Nanobody substitutions against holo-[acyl-carrier-protein] synthase

The target is a holo-[acyl-carrier-protein] synthase from Actinomycetota, an enzyme that attaches the phosphopantetheine arm to acyl carrier proteins. Its sequence, possibly a single domain of the protein, is: MIPVAVGTDVVEVDRIRRALDRTPTLEARVFTSDEIAYCRAAREPWQRFAARWAAKEAVIKCLGGGLPGLDPHGIEVAHLADGAPTVRLSGDVRRRAEERGIERWLVSLSHERTVATATAIALAAM

The binder is a 125-residue nanobody, numbered sequentially rather than by an antibody scheme, and it starts as: QVQLVESGGGSVQAGGSLRLSCAASGQTSSIYEMGWFRQAPGKEREGVAALNSLLGITYYADSVKGRFTVSLDNAKNTVYLQMNSLKPEDTALYYCAADTSRLNPFDDPGDYQYWGQGTQVTVSA

Co-folded model of the target and the binder:
Amino acid sequence: MIPVAVGTDVVEVDRIRRALDRTPTLEARVFTSDEIAYCRAAREPWQRFAARWAAKEAVIKCLGGGLPGLDPHGIEVAHLADGAPTVRLSGDVRRRAEERGIERWLVSLSHERTVATATAIALAAM
Amino acid sequence: QVQLVESGGGSVQAGGSLRLSCAASGQTSSIYEMGWFRQAPGKEREGVAALNSLLGITYYADSVKGRFTVSLDNAKNTVYLQMNSLKPEDTALYYCAADTSRLNPFDDPGDYQYWGQGTQVTVSA
Repeated sequence: MIPVAVGTDVVEVDRIRRALDRTPTLEARVFTSDEIAYCRAAREPWQRFAARWAAKEAVIKCLGGGLPGLDPHGIEVAHLADGAPTVRLSGDVRRRAEERGIERWLVSLSHERTVATATAIALAAM
Repeated sequence: QVQLVESGGGSVQAGGSLRLSCAASGQTSSIYEMGWFRQAPGKEREGVAALNSLLGITYYADSVKGRFTVSLDNAKNTVYLQMNSLKPEDTALYYCAADTSRLNPFDDPGDYQYWGQGTQVTVSA
């Protein structure tokens, strides 16, 4: 497996909170039910939502940027058995990754009280 | 560069209707949010309605819910604001705005990258 793209994103936690509070349907449109359950398990879920948004944006950057067809709902942040984050792709996002020969992803998420960041690395077969 | 041109403003009696149009031209492929703001004399610019075309989400200010409808004609790159049951307090200069963010809270004019010149709506008692 070799790295073929890297993406990173930084997002303000309060921007995510305001958007989700103001538009009740946005949460389910962007995040999967498993992502929502994970985020809402925290007393203050906004850092978790912001980190996942940053991860979705980082993956999109690996795939050539903000084209209208790349739906963030199709990028699910999940956890491996050891608790490490990973992403699962669906829909048009998966199709784009397959077209580029991408078979695996590495992701890292981090947040503070006011900002969240994520980095994604796309891996292709040798 | 994106250019926004509003039209459809005018004068109407209270209870009447108007339909505003905002045609977008230029590099529109990365525009995800289009919406309407308004500014009455002596007041700050406020959000009226918005549509996120990527996510299929519409948003309305509480003062216009049930009376105003925002819609999009993708073929013409044009967003509309249908304004029904107009009241004198709806009198304002109405601006079209557009943004490239996939996630926009709507409530902050500072989050919008592109603006039209505005179209006047006047509602008489």

The site on the target is mostly helical. It combines a run of arginines (R15, R18, R22, R29), a hydrophobic surface (I16, A19, L26, V30, W53, I60, P72), the acidic E57, and loop residues T23, G66 and L70. The starting nanobody reaches it mainly through CDR2 and CDR3. All structures and all effects of sequence changes here are computed, not measured.

Trial 1. I'd call D111Y a predicted winner for binding the target. In CDR3, the aspartate forms a salt bridge with target R15, whereas the tyrosine packs against R15 and hydrogen-bonds to target E12. Binder N104 gains a hydrogen bond to R15 and binder L54 meets target G69, while binder P105 slips off R15. An arginine offers a surface to pack on as well as a charge, and packing may be worth more here. The variant becomes the parent sequence.

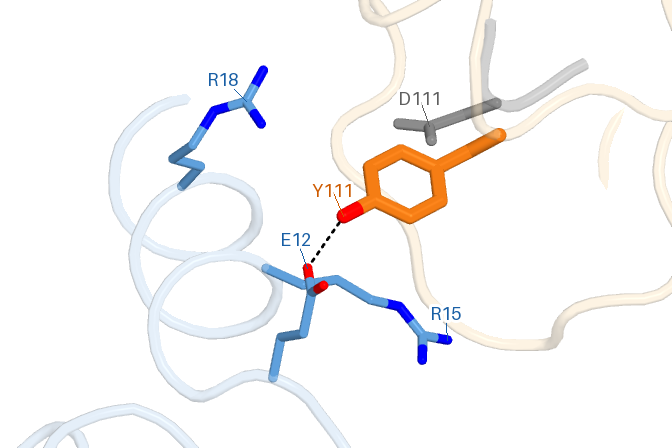
D111Y beside target E12, R15 and R18, with the old side chain gray, the new one orange and target residues blue. Dashes in these pictures mark polar contacts in a single prediction; the text counts only contacts that most of the models share.

Trial 2. Entry for P105A. Predicted verdict: a greatly impaired binder. The CDR3 proline rests on target R18 and A19, but the alanine variant cannot be placed reliably on the target. Proline restricts the backbone, so the substitution may cost loop shape as well as contact. P105 stays.

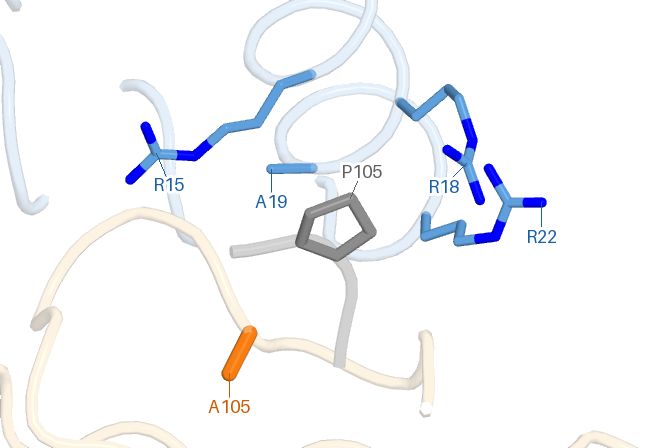
P105A laid onto the parent's pose, with target R15, R18, A19 and R22.

Trial 3. Introduced into the binder, N104Y gives a predicted affinity that is severely compromised. The CDR3 asparagine hydrogen-bonds to target R15, and with tyrosine no dependable complex emerges. Perhaps the ring is too bulky for a spot suited to a small polar side chain. The parent sequence is kept.

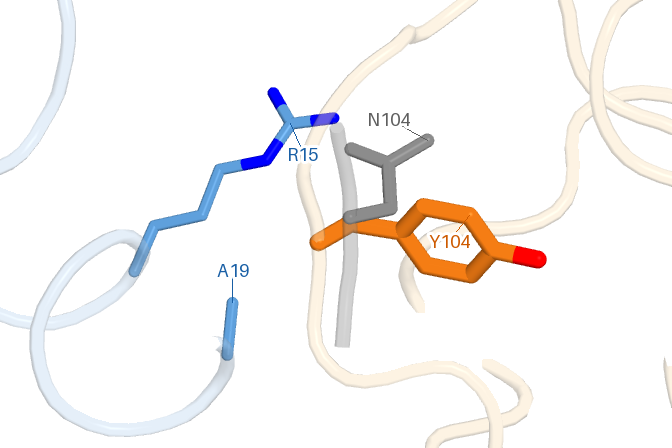
N104Y with target R15 and A19.

Trial 4. From what the model says, Y59Q+D107Q likely diminishes binding by a wide margin. In CDR2, Y59 packs on target T23, which glutamine only grazes. In CDR3, D107 lies against target R22 and forms a salt bridge with it, while Q107 holds no consistent contact. The nanobody shifts, losing contacts with target G69, I60 and R15. An aromatic surface and a charge disappear together, so their costs cannot be separated. Neither substitution is kept.

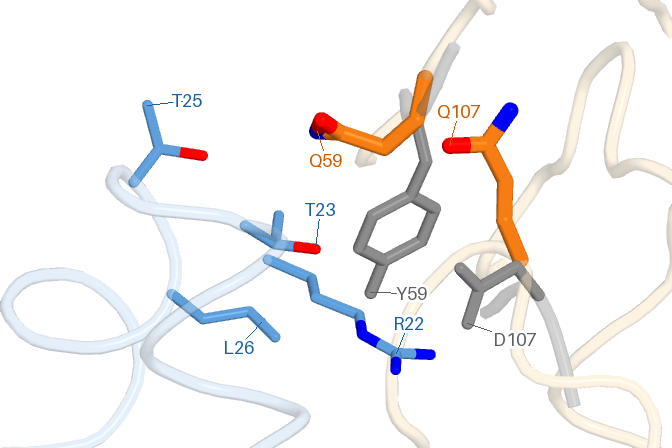
Y59Q+D107Q with target R22, T23, T25 and L26.

Trial 5. L54F+S101R, when placed in the parent sequence, favorably shifts predicted binding. In CDR2, L54 touches target G69 and L70, whereas phenylalanine spreads across I60, L70 and P72, a hydrophobic patch that plausibly suits a broad ring. In CDR3, S101 only brushes target R15, while arginine packs against it despite the shared positive charge. Binder D108 gains a salt bridge with target R22, and binder R102 loses contact with I60. This trial cannot divide the credit, and both substitutions enter the parent sequence.

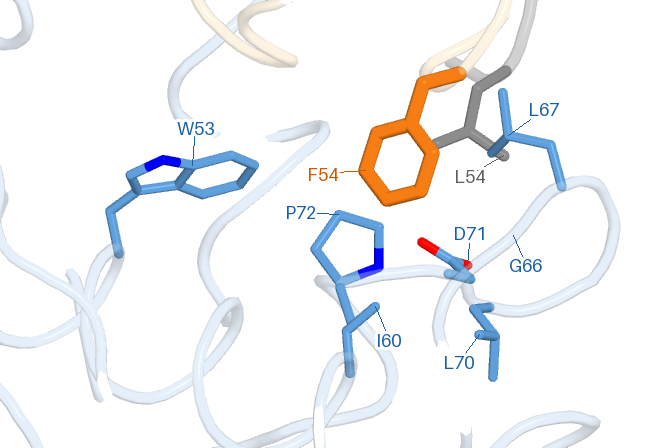
L54F with target W53, I60, G66, L67, L70, D71 and P72.

Trial 6. There is reason to expect that F54L+D108N makes binding much weaker. The pair removes the ring lying on target I60, L70 and P72, along with the CDR3 charge that pairs with target R18 and R22. The resulting pose is uncertain. Earlier designs dock with leucine at 54, which casts suspicion on the lost charge, but neither substitution is isolated. The parent sequence stands.

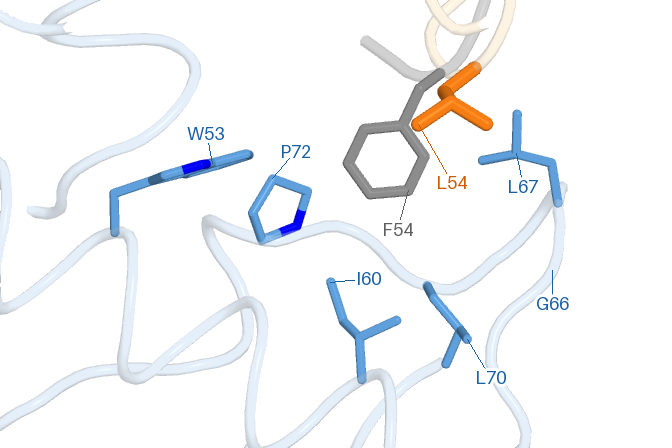
F54L laid onto the parent's pose, with target W53, I60, G66, L67, L70 and P72.

Trial 7. I'd call Y111I a winner for predicted binding. The tyrosine now packs on target R15 and R18, and isoleucine keeps just the R15 contact. Nearby, binder F106 moves from target T23 to R22, binder D107 packs on R22, and binder Y59 settles on T23. Binder D108 gives up its salt bridge with R22 but retains R18. A compact hydrophobic side chain may let CDR3 seat better along the helix. I111 joins the parent sequence.

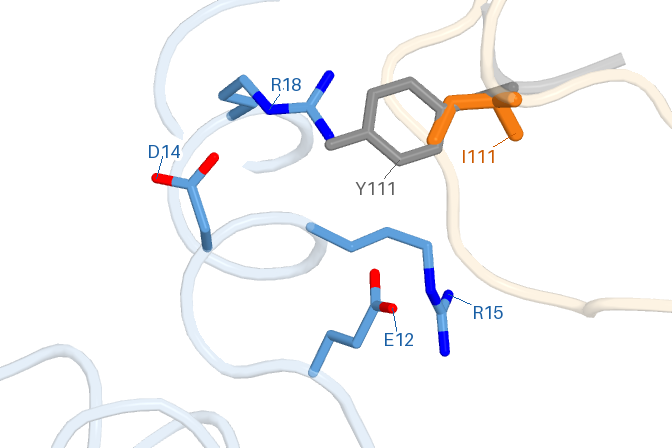
Y111I with target E12, D14, R15 and R18.

Trial 8. Entry for R102K. Verdict: a binder predicted to be heavily impaired. Like arginine, lysine at this CDR3 position packs on target W53 and forms a salt bridge with E57, so its own contacts do not explain the drop. Elsewhere, binder F54, L55 and F106 lose their packing on target I60, R29 and R22, respectively. Arginine's flat guanidinium group may fix a geometry that lysine cannot. R102 is retained.

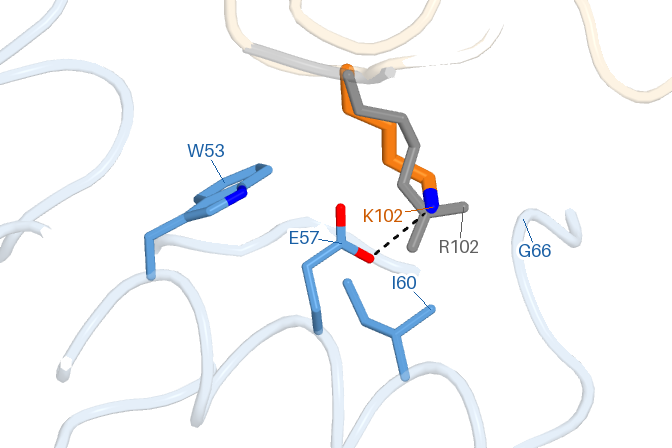
R102K with target W53, E57, I60 and G66.

Trial 9. Introduced into the binder, R101D leaves the computed affinity badly compromised. Aspartate still packs on target R15 and replaces the like-charge pairing with a salt bridge, which looks attractive on paper. However, the backbone of binder L103 loses its hydrogen bond to R15. The new partner may draw R15 away from the rest of the loop. R101 stays.

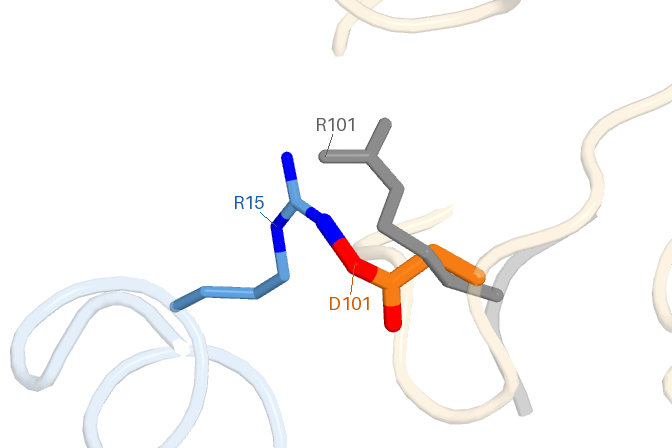
R101D with target R15.

Trial 10. By the model's account, R101S likely diminishes binding sharply. The restored serine hydrogen-bonds to target R15 instead of packing on it, and binder F106 comes off target R22. This shows that the arginine from trial 5 matters in its own right in the current background. Since both short replacements fare poorly, a long side chain lying against R15 seems more useful than a polar bond to it. The parent sequence is unchanged.

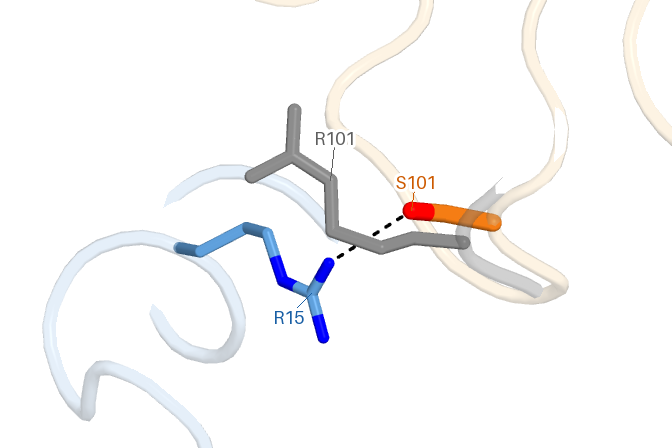
R101S with target R15.

Trial 11. R102N, placed in the parent sequence, shifts predicted binding very unfavorably. Asparagine is short and neutral, poorly equipped to cover target W53 and unable to form the salt bridge with E57. The variant finds no trustworthy docking position and is dropped.

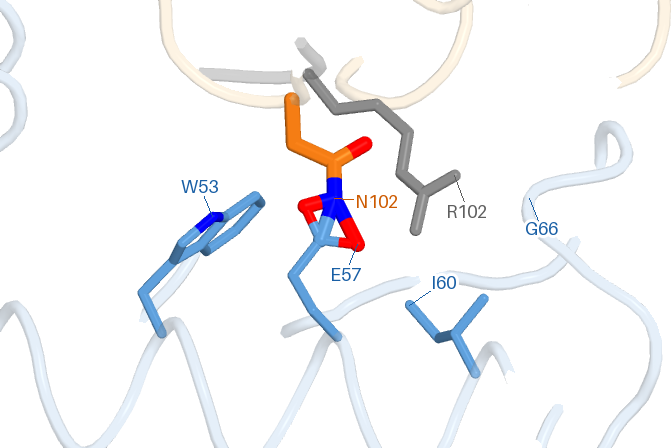
R102N with target W53, E57, I60 and G66.

Trial 12. F54I can be expected to make binding far weaker. The phenylalanine lies on target I60 and P72, and with isoleucine the complex is no longer well defined. Hydrophobicity alone appears insufficient, possibly because a shorter, branched side chain cannot span the patch. F54 is kept.

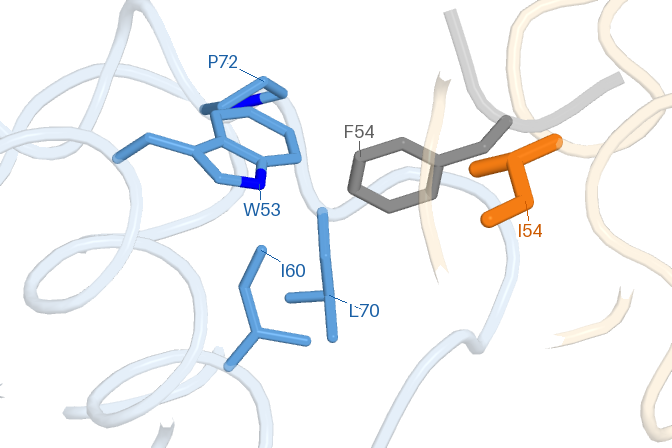
F54I laid onto the parent's pose, with target W53, I60, L70 and P72.

Trial 13. I'd call L103V+N104A a heavy loser for predicted binding. In CDR3, valine preserves the leucine's backbone hydrogen bond to target R15 and its packing on I16 and W53, but no longer reaches L26. Alanine gives up the N104 hydrogen bond to R15 and only skims R15 and A19. Binder F54 and Y59 lose contacts with target I60 and T23, and binder F106 slides from R22 to T23. Either shortening could loosen the loop, and neither is carried forward.

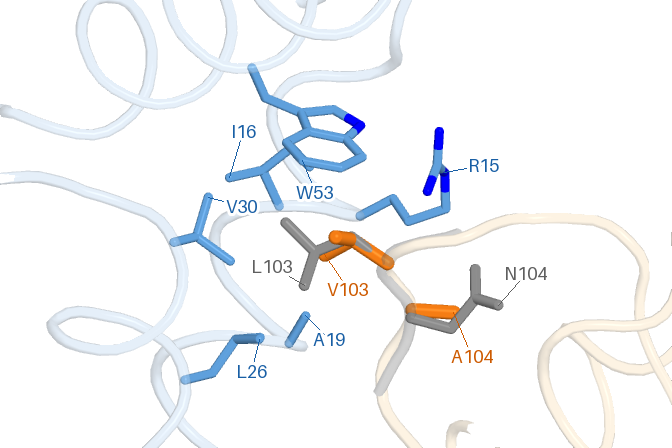
L103V+N104A with target R15, I16, A19, L26, V30 and W53.

Trial 14. Entry for D108Y. Computed verdict: a strongly impaired binder. Tyrosine packs on target R18 in place of the aspartate's salt bridge, while binder L55 and F106 lose packing on target R29 and R22. The same exchange helps at position 111, but here the charge seems to be what counts. D108 stays.

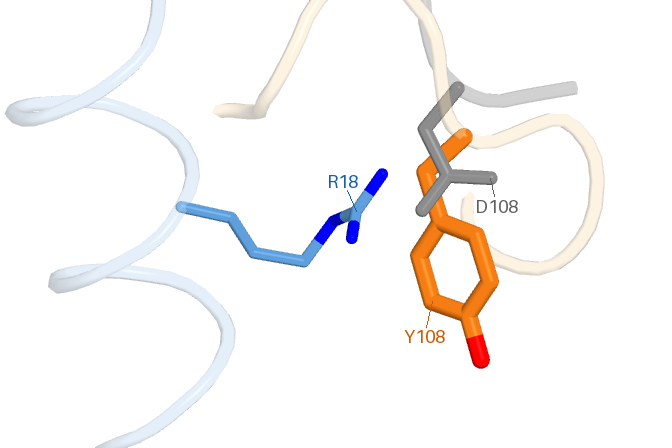
D108Y with target R18.

Trial 15. Introduced alone, D107Q gives a modelled affinity that is deeply compromised. The aspartate's packing and salt bridge with target R22 dwindle to a faint touch. Binder F106 moves from R22 to T23, and binder Y59 loses T23. The acid probably holds R22 where the loop can pack on it, and its loss may also have contributed in trial 4. D107 is retained.

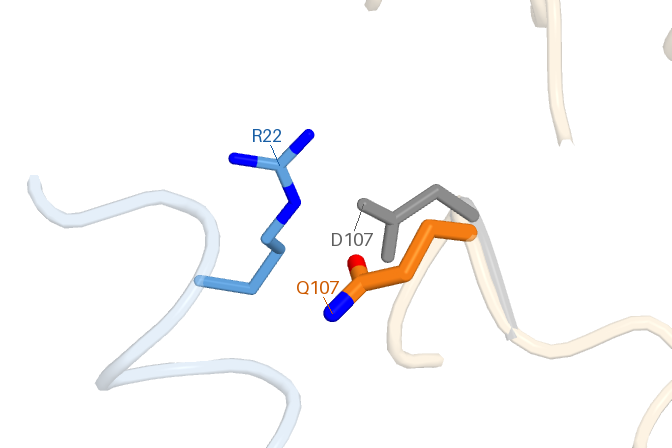
D107Q with target R22.

Trial 16. According to the model, L55V+R102Q likely diminishes binding greatly. In CDR2, L55 packs on target R29, V30 and P72 and hydrogen-bonds to R29 through its backbone. Valine has less reach, glutamine at 102 has no charge to offer target E57, and the variant has no reliable pose. Other replacements of R102 are very costly alone, so this says little about valine. The parent sequence stands.

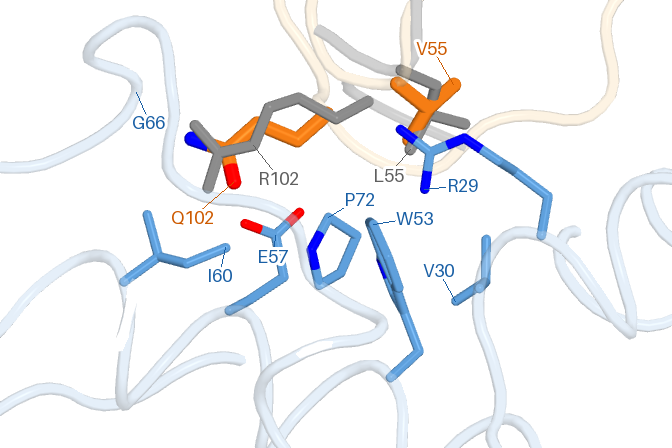
L55V+R102Q laid onto the parent's pose, with target R29, V30, W53, E57, I60, G66 and P72.

Trial 17. L55F+I111T, when placed in the parent sequence, moves predicted binding far in the unfavorable direction. Phenylalanine keeps the backbone hydrogen bond to target R29 and the packing on V30 and P72, and trades packing on R29 for L26 and W53. Threonine leaves target R15 and only grazes R18. The nanobody shifts, perhaps pushed by the larger ring or loosened at position 111. Neither substitution is adopted.

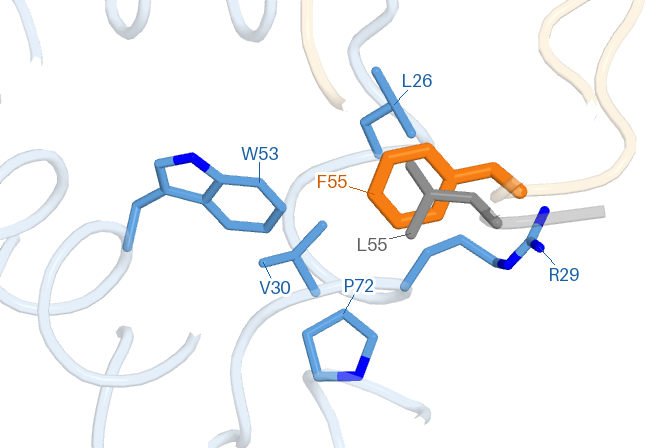
L55F with target L26, R29, V30, W53 and P72.

Trial 18. There is reason to expect that R102F+I111D makes binding much weaker. Phenylalanine cannot form the arginine's salt bridge with target E57, and aspartate replaces the isoleucine packed on target R15. No credible complex results. The starting design docks with D111, so R102F is the likelier cause, though it is not isolated. The pair is discarded.

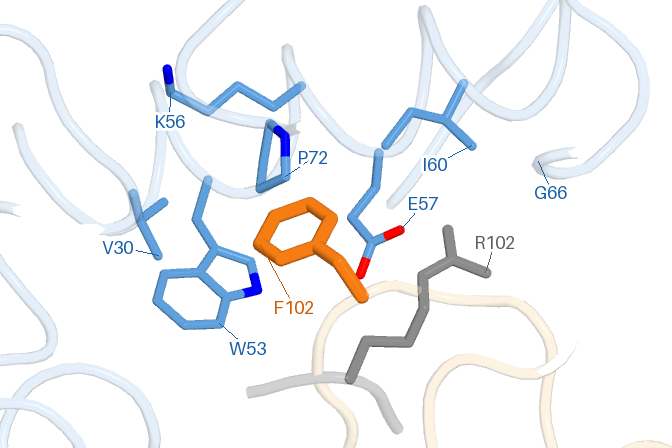
R102F with target V30, W53, K56, E57, I60, G66 and P72.

The best design is the parent sequence from trial 7, carrying L54F+S101R+D111I. It is predicted to bind far better than the start, with a confidently modelled interface. Its sequence is: QVQLVESGGGSVQAGGSLRLSCAASGQTSSIYEMGWFRQAPGKEREGVAALNSFLGITYYADSVKGRFTVSLDNAKNTVYLQMNSLKPEDTALYYCAADTRRLNPFDDPGIYQYWGQGTQVTVSA

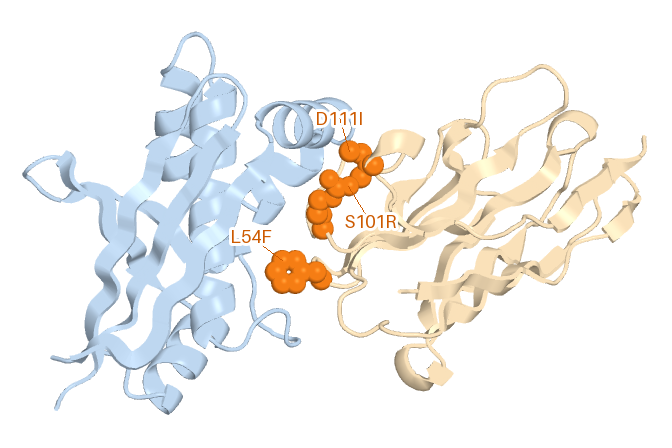
The whole final complex, with the target pale blue, the binder pale orange and side chains that differ from the start as orange spheres.

The predictions favor a binder whose CDR3 follows the arginine-rich helix and reaches the hydrophobic surface beside it. They want arginine at 102, against target W53 and E57, where even lysine falls well short. At target R15 they favor packing from R101 and I111 over salt bridges, whereas at R22 and R18 they favor the acids D107 and D108. Between these, P105 rests on target R18 and A19, a small polar N104 hydrogen-bonds to R15, and F106 packs on R22.

On the hydrophobic side, the predictions favor an aromatic F54 over target I60 and P72. L55 on target R29, V30 and P72, Y59 on T23 and L26, and L103 on I16, L26 and W53 complete the interface, although these three are changed only in pairs with other substitutions. The moves to avoid are replacing R102, shortening R101, removing the charge at 107 or 108, swapping P105 for alanine, putting a bulky ring at 104, and trading the ring at 54 for a branched side chain.